Reshaping a nanobody against an EthD family reductase

The target is an EthD family reductase from Bacillaceae, possibly a single domain of it. Its site spans a helical stretch, the following loop and a strand.

Target sequence: MNMATITFCYKTDVPFNEEYYRDKHLAWCNEVLKPLGMQRYEVKKFYQALDGSKPPYQVTTTLYFESSEALQAVLASEASQEGLKDVVNFYEGFPDMFVGEVVYQ

Starting nanobody, numbered sequentially along the chain: QVQLQESGGGLVQPGGSLRLSCAASGRTFRLLLASWFRQAPGKEREFVAVANLEGGSAFYADSVQGRFTVSRDDAKNTVYLQMNSLKPEDTAVYYCAILVRGDSGELDFYWGQGTQVTVSS

A model of the two together, with the target as the first chain:
């Protein structure tokens, strides 16, 4: 089975509270989502595009789940709804979100 | 405050179609994300679909992929779930849940009351 993913993308030039995100939001998500089948997460910060322009996103976070069924169970959970509501505490927009799967490594 | 009204359920034969509606009313808000869930008797609640209402993209449970489609009518503040090629195993109470950004920037989920879909000969 391939791991299922969801990637949250936060646009450049929108205020983003990294301290809250790291210390509150991600800490909480890690604690509540691992028992539901989240294997790990990865946060990337982007500083510039190779042509020197601003990247479209300043931060992306990918959550990795053991299966599509685990991801779907999380999407049905109260935890995922609380996580989405928490966005107001660190980001003055709403993230782009992409569901995917790991097909090559 | 936002109220959600679900409609469109009912009894249909296998292979048939239904369109569920989830209409938001009240003060002006932005609808950010719509989710659909279903629950059959004696089973746990199941994810059906989620759509980013600002970007137009949607993700579907494997069991409904290719048969169900989420859409919206911005003028009516209504989200739809089009259900085609219905099977007996689609029988359940369907719930919509919409993430709304309010006037002060707050985010809240609102839930519909549920609508019964029965697929039977």
């Amino acid at each position: 089975m391939n791991m299922a993913t969801i990637t949250f993308c936060y646009k450049t030039d929108v205020p983003f509270n990294e301290e809250y995100y790291r210390d509150k939001h991600l800490a909480w998500c890690n604690e509540v989502l691992k028992p539901l089948g989240m294997q790990r997460y990865e946060v990337k910060k982007f500083y510039q595009a190779l042509d020197g322009s601003k990247p479209p996103y300043q931060v992306t976070t990918t959550l990795y789940f053991e299966s599509s069924e685990a991801l779907q169970a999380v999407l049905a959970s109260e935890a995922s709804q609380e996580g989405l509501k928490d966005v107001v505490n660190f980001y003055e927009g709403f993230p782009d979100m992409f569901v995917g799967e790991v097909v090559y490594q | 405050q936002v109220q959600l009204q679900e409609s469109g359920g009912g009894l249909v034969q296998p292979g048939g179609s239904l369109r569920l509606s989830c209409a938001a009313s009240g003060r002006t808000f932005r609808l950010l994300l719509a989710s659909w869930f279903r629950q059959a008797p004696g089973k746990e609640r199941e994810f059906v679909a989620v759509a980013n209402l600002e970007g137009g993209s949607a993700f579907y449970a494997d069991s409904v992929q290719g048969r169900f489609t989420v859409s919206r009518d911005d003028a009516k503040n209504t989200v739809y779930l089009q259900m085609n090629s219905l099977k007996p195993e689609d029988t359940a109470v369907y719930y919509c849940a919409i993430l709304v950004r309010g006037d002060s920037g707050e985010l809240d989920f609102y839930w519909g009351q549920g609508t019964q879909v029965t697929v039977s000969s």

All structures and outcomes here are predictions from modeling, not measurements. Each mutant is made from and compared with the template, the best design so far. Substitutions are in the nanobody, whose binding loops are called CDRs.

The first mutant has leucine in place of Phe59, lysine in place of Gly105 and phenylalanine in place of Leu107. In CDR2, Phe59 rests on the target's Gln72, Leu75 and Val99. In CDR3, Gly105 grazes target Val88, while Leu107 meets Val88 and Phe94. The combination is predicted to be very harmful. Leu59 keeps only Val99, Lys105 remains peripheral, and Phe107 lies against Lys85, Val87 and Phe94. No single substitution can be blamed.

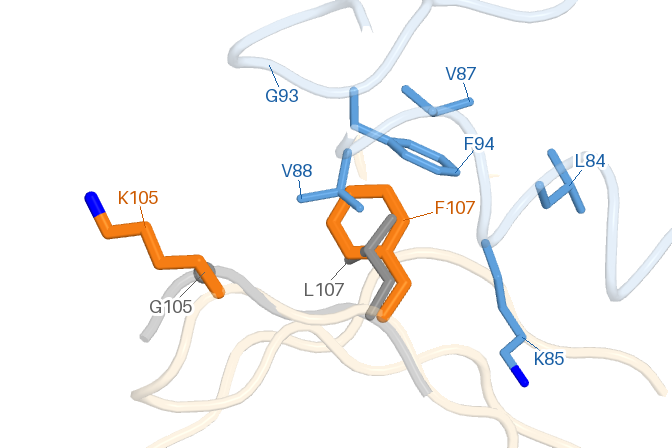
Phenylalanine at 107 and lysine at 105 near target Lys85, Val87, Val88 and Phe94, with old side chains gray, new ones orange and target residues blue. Each close-up shows one of several predicted models, with close polar atoms joined by dashes; the discussion ignores those that don't recur across predictions.

Next comes proline alone in place of Phe59, the ring covering target Gln72, Leu75 and Val99. This is predicted to be very harmful, and the model cannot place the nanobody reliably. Proline is compact and constrains the backbone, so this template may struggle to accommodate it.

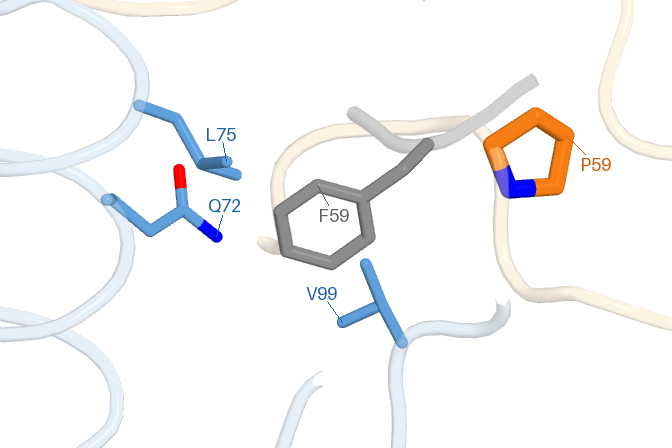
Proline at 59 with target Gln72, Leu75 and Val99.

Glutamate in place of Gly105 puts a charge where the nanobody just brushes target Val88. The substitution is predicted to be harmless, leaving the template unchanged. Glu105 hardly reaches Val88 either, which suggests a position at the rim.

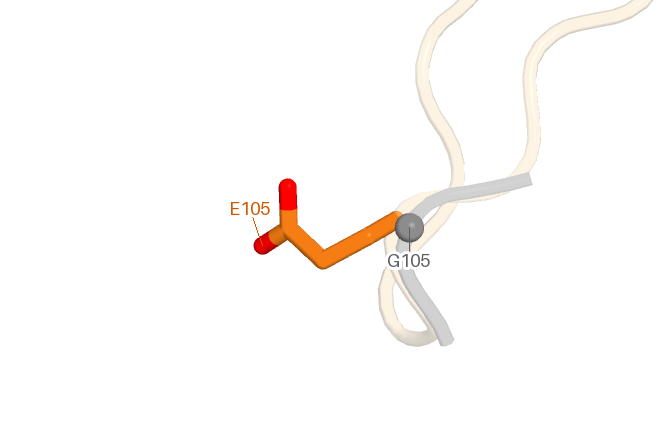
Glutamate at 105, with no target residue close enough to draw.

Tryptophan in place of Phe109 alters a CDR3 ring that lies against the target's Gln81, Leu84 and Lys85. It is predicted to be helpful, and this mutant becomes the template. Trp109 keeps those neighbors and adds a hydrogen bond to the Gln81 backbone, probably because its ring has an NH donor that phenylalanine lacks. Elsewhere, nanobody Asp62 gains a hydrogen bond to target Ser68.

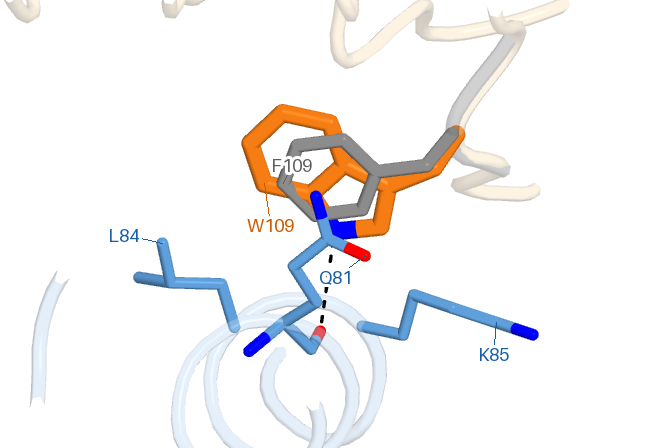
Tryptophan at 109 with target Gln81, Leu84 and Lys85.

In CDR1, alanine in place of Leu33 shortens a side chain touching target Phe94 and Met97. The effect is predicted to be very harmful. Ala33 makes no lasting contact, and a new salt bridge from nanobody Asp108 to target Lys85 does not compensate. In this arrangement, a methyl group seems too short to reach the hydrophobic patch.

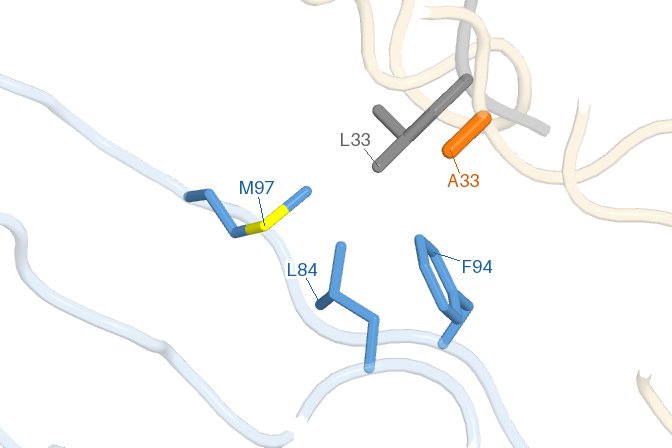
Alanine at 33 with target Leu84, Phe94 and Met97.

Another mutant combines aspartate in place of Phe59, tyrosine in place of Leu99 and lysine in place of Arg101. Phe59 now touches target Leu75 and Val99; in CDR3, Leu99 meets target Phe94 and Arg101 hydrogen-bonds to the Gly93 backbone. Together they are predicted to be very harmful, and no reliable binding arrangement emerges. A charge beside hydrophobic residues could be costly, but the other substitutions may contribute.

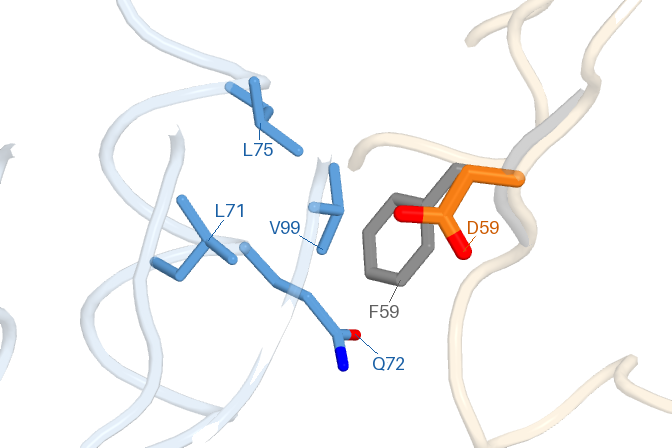
Aspartate at 59, overlaid on the template's pose, with target Leu71, Gln72, Leu75 and Val99.

Proline in place of Phe59 returns, now alongside Trp109, replacing the ring on target Leu75 and Val99. It is predicted to be harmful. Pro59 retains only Val99, and nanobody Leu33 loses target Met97. The smaller ring apparently leaves surface uncovered that nothing else in this template takes over.

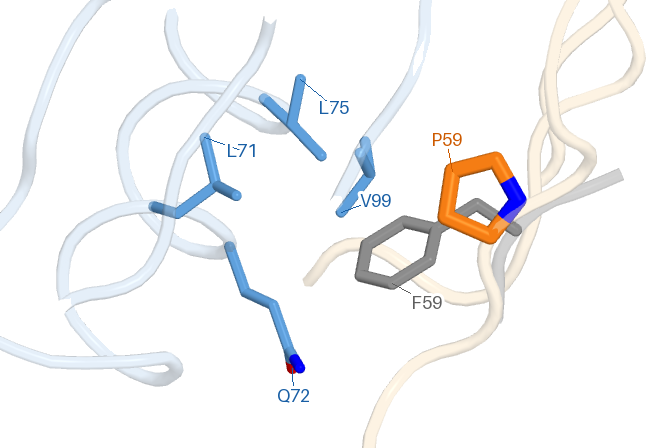
Proline at 59 with target Leu71, Gln72, Leu75 and Val99.

Serine in place of Leu32 arrives with leucine in place of both Arg101 and Gly105. Leu32, in CDR1, leans on target Phe94, Arg101 bonds to the Gly93 backbone, and Gly105 skims Val88. The set is predicted to be very harmful. Ser32 still meets Phe94 and Leu105 stays marginal, but Leu101 has no persistent partner. Losing arginine's hydrogen bond may matter, though this mutant cannot isolate it.

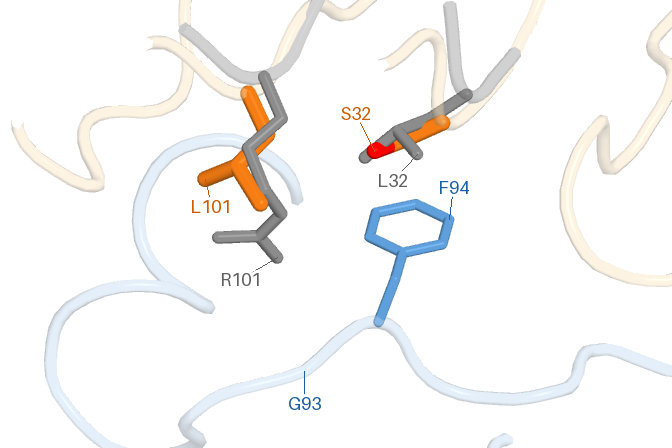
Serine at 32 and leucine at 101 with target Gly93 and Phe94.

Valine in place of Leu32 trims that contact with target Phe94. The change is predicted to be harmless, and the template stays. Val32 still touches the ring, although nanobody Leu107 slips off target Lys85. A smaller aliphatic side chain seems sufficient.

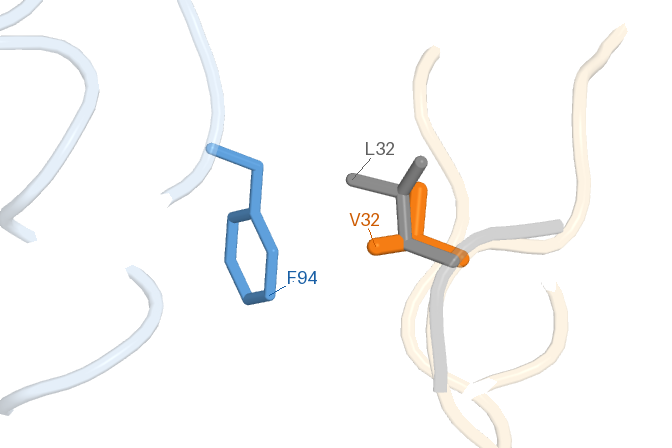
Valine at 32 beside target Phe94.

With phenylalanine in place of Leu32, an aromatic residue takes the spot beside target Phe94. This one is predicted to be harmful. Phe32 keeps the contact and the Asp108 salt bridge to target Lys85 appears, but nanobody Arg101 loses its bond to Gly93. The extra bulk may disturb the fit around the target's loop.

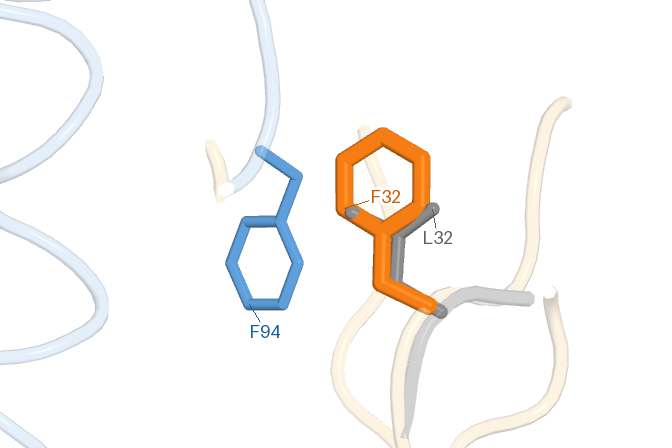
Phenylalanine at 32 beside target Phe94.

Threonine in place of Trp109 removes the ring that covers target Gln81, Leu84 and Lys85 and bonds to the Gln81 backbone. It is predicted to be very harmful. Thr109 hydrogen-bonds to Gln81 but loses the packing, and nanobody Leu33 lets go of target Phe94 and Met97. This template seems to rely on the large ring to seat its other contacts.

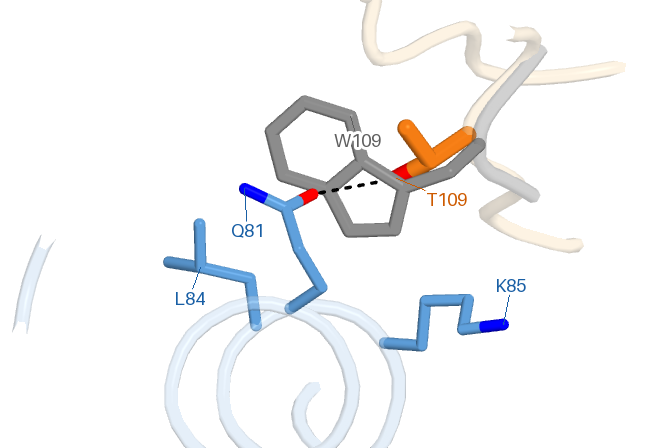
Threonine at 109 with target Gln81, Leu84 and Lys85.

Phenylalanine in place of Leu33 enlarges the side chain on target Phe94 and Met97. The result is predicted to be harmful. Phe33 keeps both and adds Leu84, and nanobody Asp108 pairs with target Lys85. These gains do not explain the decline.

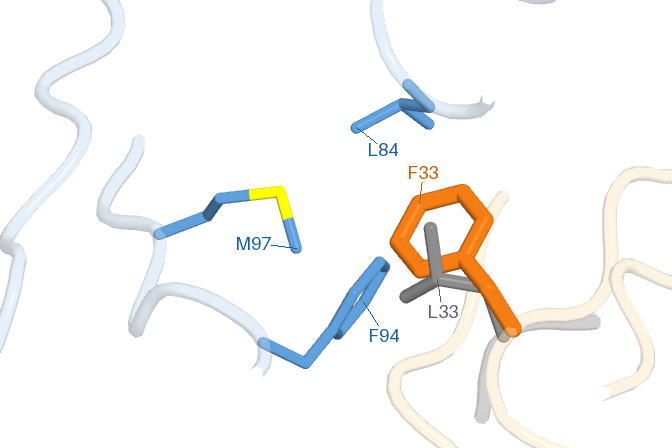
Phenylalanine at 33 with target Leu84, Phe94 and Met97.

Serine in place of Asp103 changes a CDR3 residue with no regular target partner. It is predicted to be harmless and is not kept. Ser103 finds no partner either, probably explaining the indifference, though nanobody Asp62 loses a hydrogen bond to target Gln72.

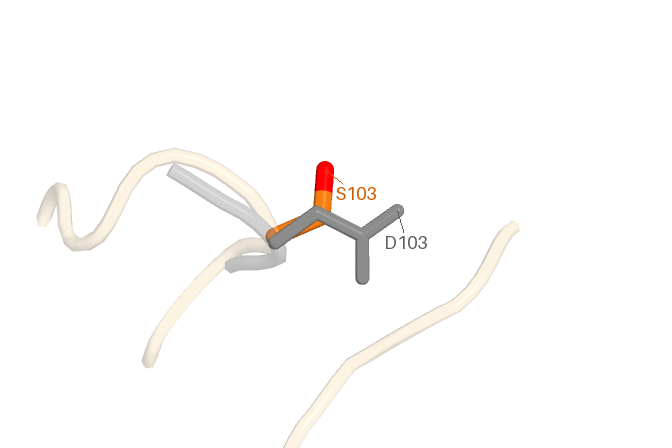
Serine at 103, with no target residue close enough to draw.

Tyrosine in place of Leu32 again changes the neighbor of target Phe94. The substitution is predicted to be harmful. Tyr32 maintains the contact, and nanobody Asp108 bridges to target Lys85. The contacts offer no clear cause, but the parallel with phenylalanine suggests that aromatic rings fit poorly here.

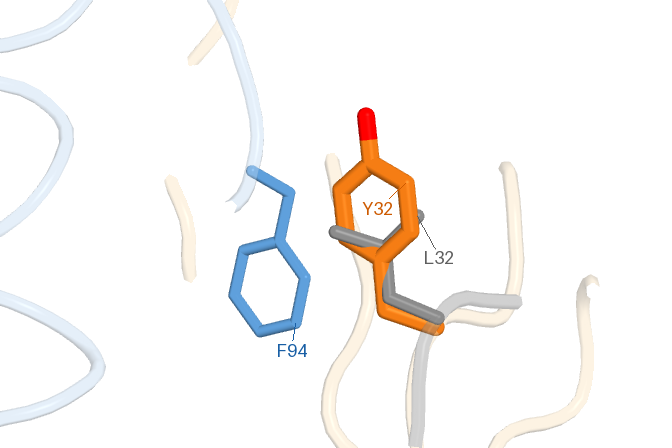
Tyrosine at 32 beside target Phe94.

The next mutant has serine in place of Gly55, proline in place of Phe59 and threonine in place of Leu107. Gly55, in CDR2, has no consistent contact; Phe59 touches target Leu75 and Val99, and Leu107 meets Lys85, Val88 and Phe94. The combination is predicted to be helpful and becomes the template.

Ser55 hydrogen-bonds to target Asp96, Pro59 sits on Met97 and Val99, and Thr107 only grazes Lys85 and Val88. Nanobody Val50 picks up Met97, Asn52 bonds to the Phe94 backbone, and Leu33 trades Met97 for Leu84, while Arg101 releases Gly93. CDR2 seems to settle more closely along the strand, which might explain why proline is now accommodated. The credit belongs to the set.

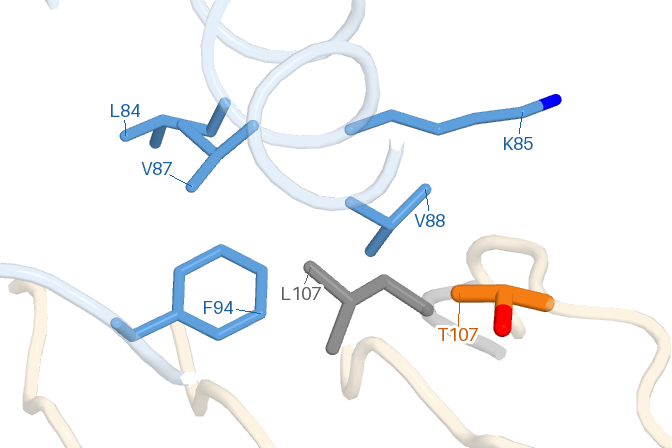
Threonine at 107 with target Leu84, Lys85, Val87, Val88 and Phe94.

On this template, threonine in place of Trp109 again removes the ring on target Gln81, Leu84 and Lys85, along with its backbone hydrogen bond. This time it is predicted to be harmless, and Trp109 stays. Thr109 scarcely reaches Gln81 and Lys85, and nanobody Leu32 loses Phe94. However, nanobody Ser35 bonds to Gln81, Leu33 regains Met97 and Phe47 regains Gln72. These contacts and the reworked CDR2 may reduce dependence on tryptophan.

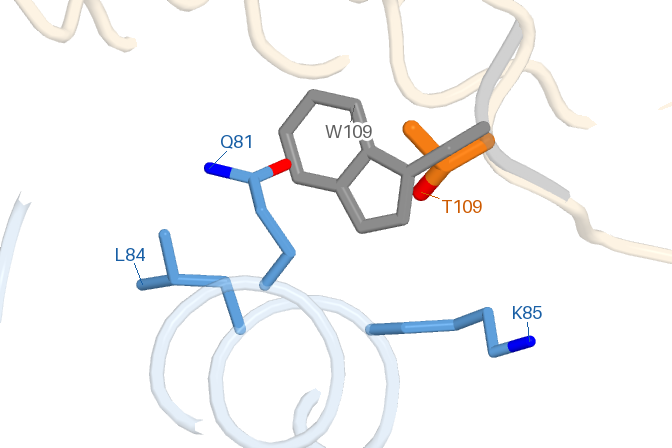
Threonine at 109 with target Gln81, Leu84 and Lys85.

Alanine in place of Leu33 also returns, shortening a side chain that now touches target Leu84 and Phe94. Here it is predicted to be helpful, and the mutant becomes the template. Ala33 reaches Phe94, nanobody Ser35 hydrogen-bonds to Gln81 and Asn52 to Asp96, while Trp111 leaves Gln81. With Val50 and Pro59 already covering Met97, a smaller residue may let the surfaces draw closer.

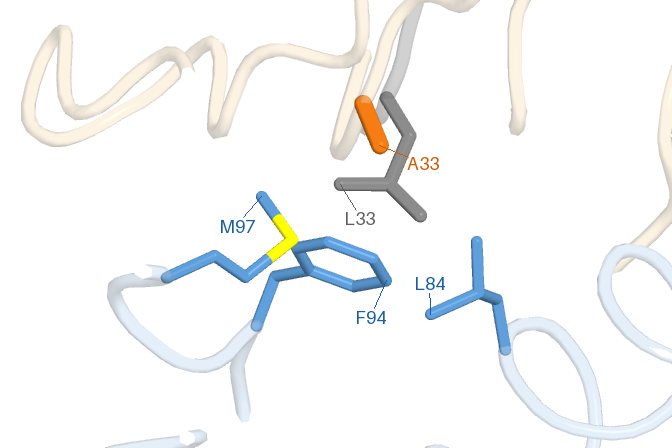
Alanine at 33 with target Leu84, Phe94 and Met97.

That design is the best overall, with a confidently modeled interface and predicted binding far better than the start. It carries Ala33, Ser55, Pro59, Thr107 and Trp109.

Final sequence: QVQLQESGGGLVQPGGSLRLSCAASGRTFRLLAASWFRQAPGKEREFVAVANLESGSAPYADSVQGRFTVSRDDAKNTVYLQMNSLKPEDTAVYYCAILVRGDSGETDWYWGQGTQVTVSS

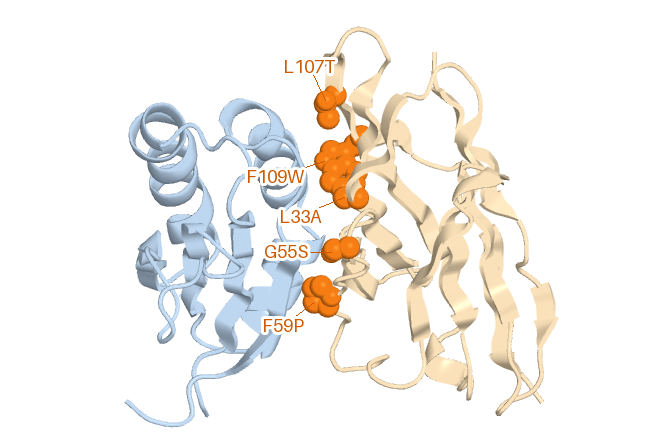
The final complex, with the target pale blue, the nanobody pale orange and side chains that differ from the start as orange spheres.

The predictions favor a binder that covers this target's hydrophobic patches and satisfies the polar groups beside them. On the helical side, nanobody Phe37 and Phe47 cover Ala76, and Trp109 lies over Gln81, Leu84 and Lys85 while donating a hydrogen bond. Along the loop and strand, compact nonpolar Ala33, Val50 and Pro59 meet Phe94, Met97 and Val99, while small polar Asn52, Ser55 and Ser57 bond to Asp96 and the nearby backbone. Charged residues complete the interface, with nanobody Arg101 pairing with Glu92, Asp108 with Lys85, and Asp62 hydrogen-bonding to Ser68 and Gln72.

The predictions disfavor aromatic residues at nanobody positions 32 and 33, while the single substitutions at 103 and 105 make little difference. They also warn against shrinking positions 33, 59 or 109 without support elsewhere: small residues there fare well only in designs where CDR2 is more fully engaged with the target's strand.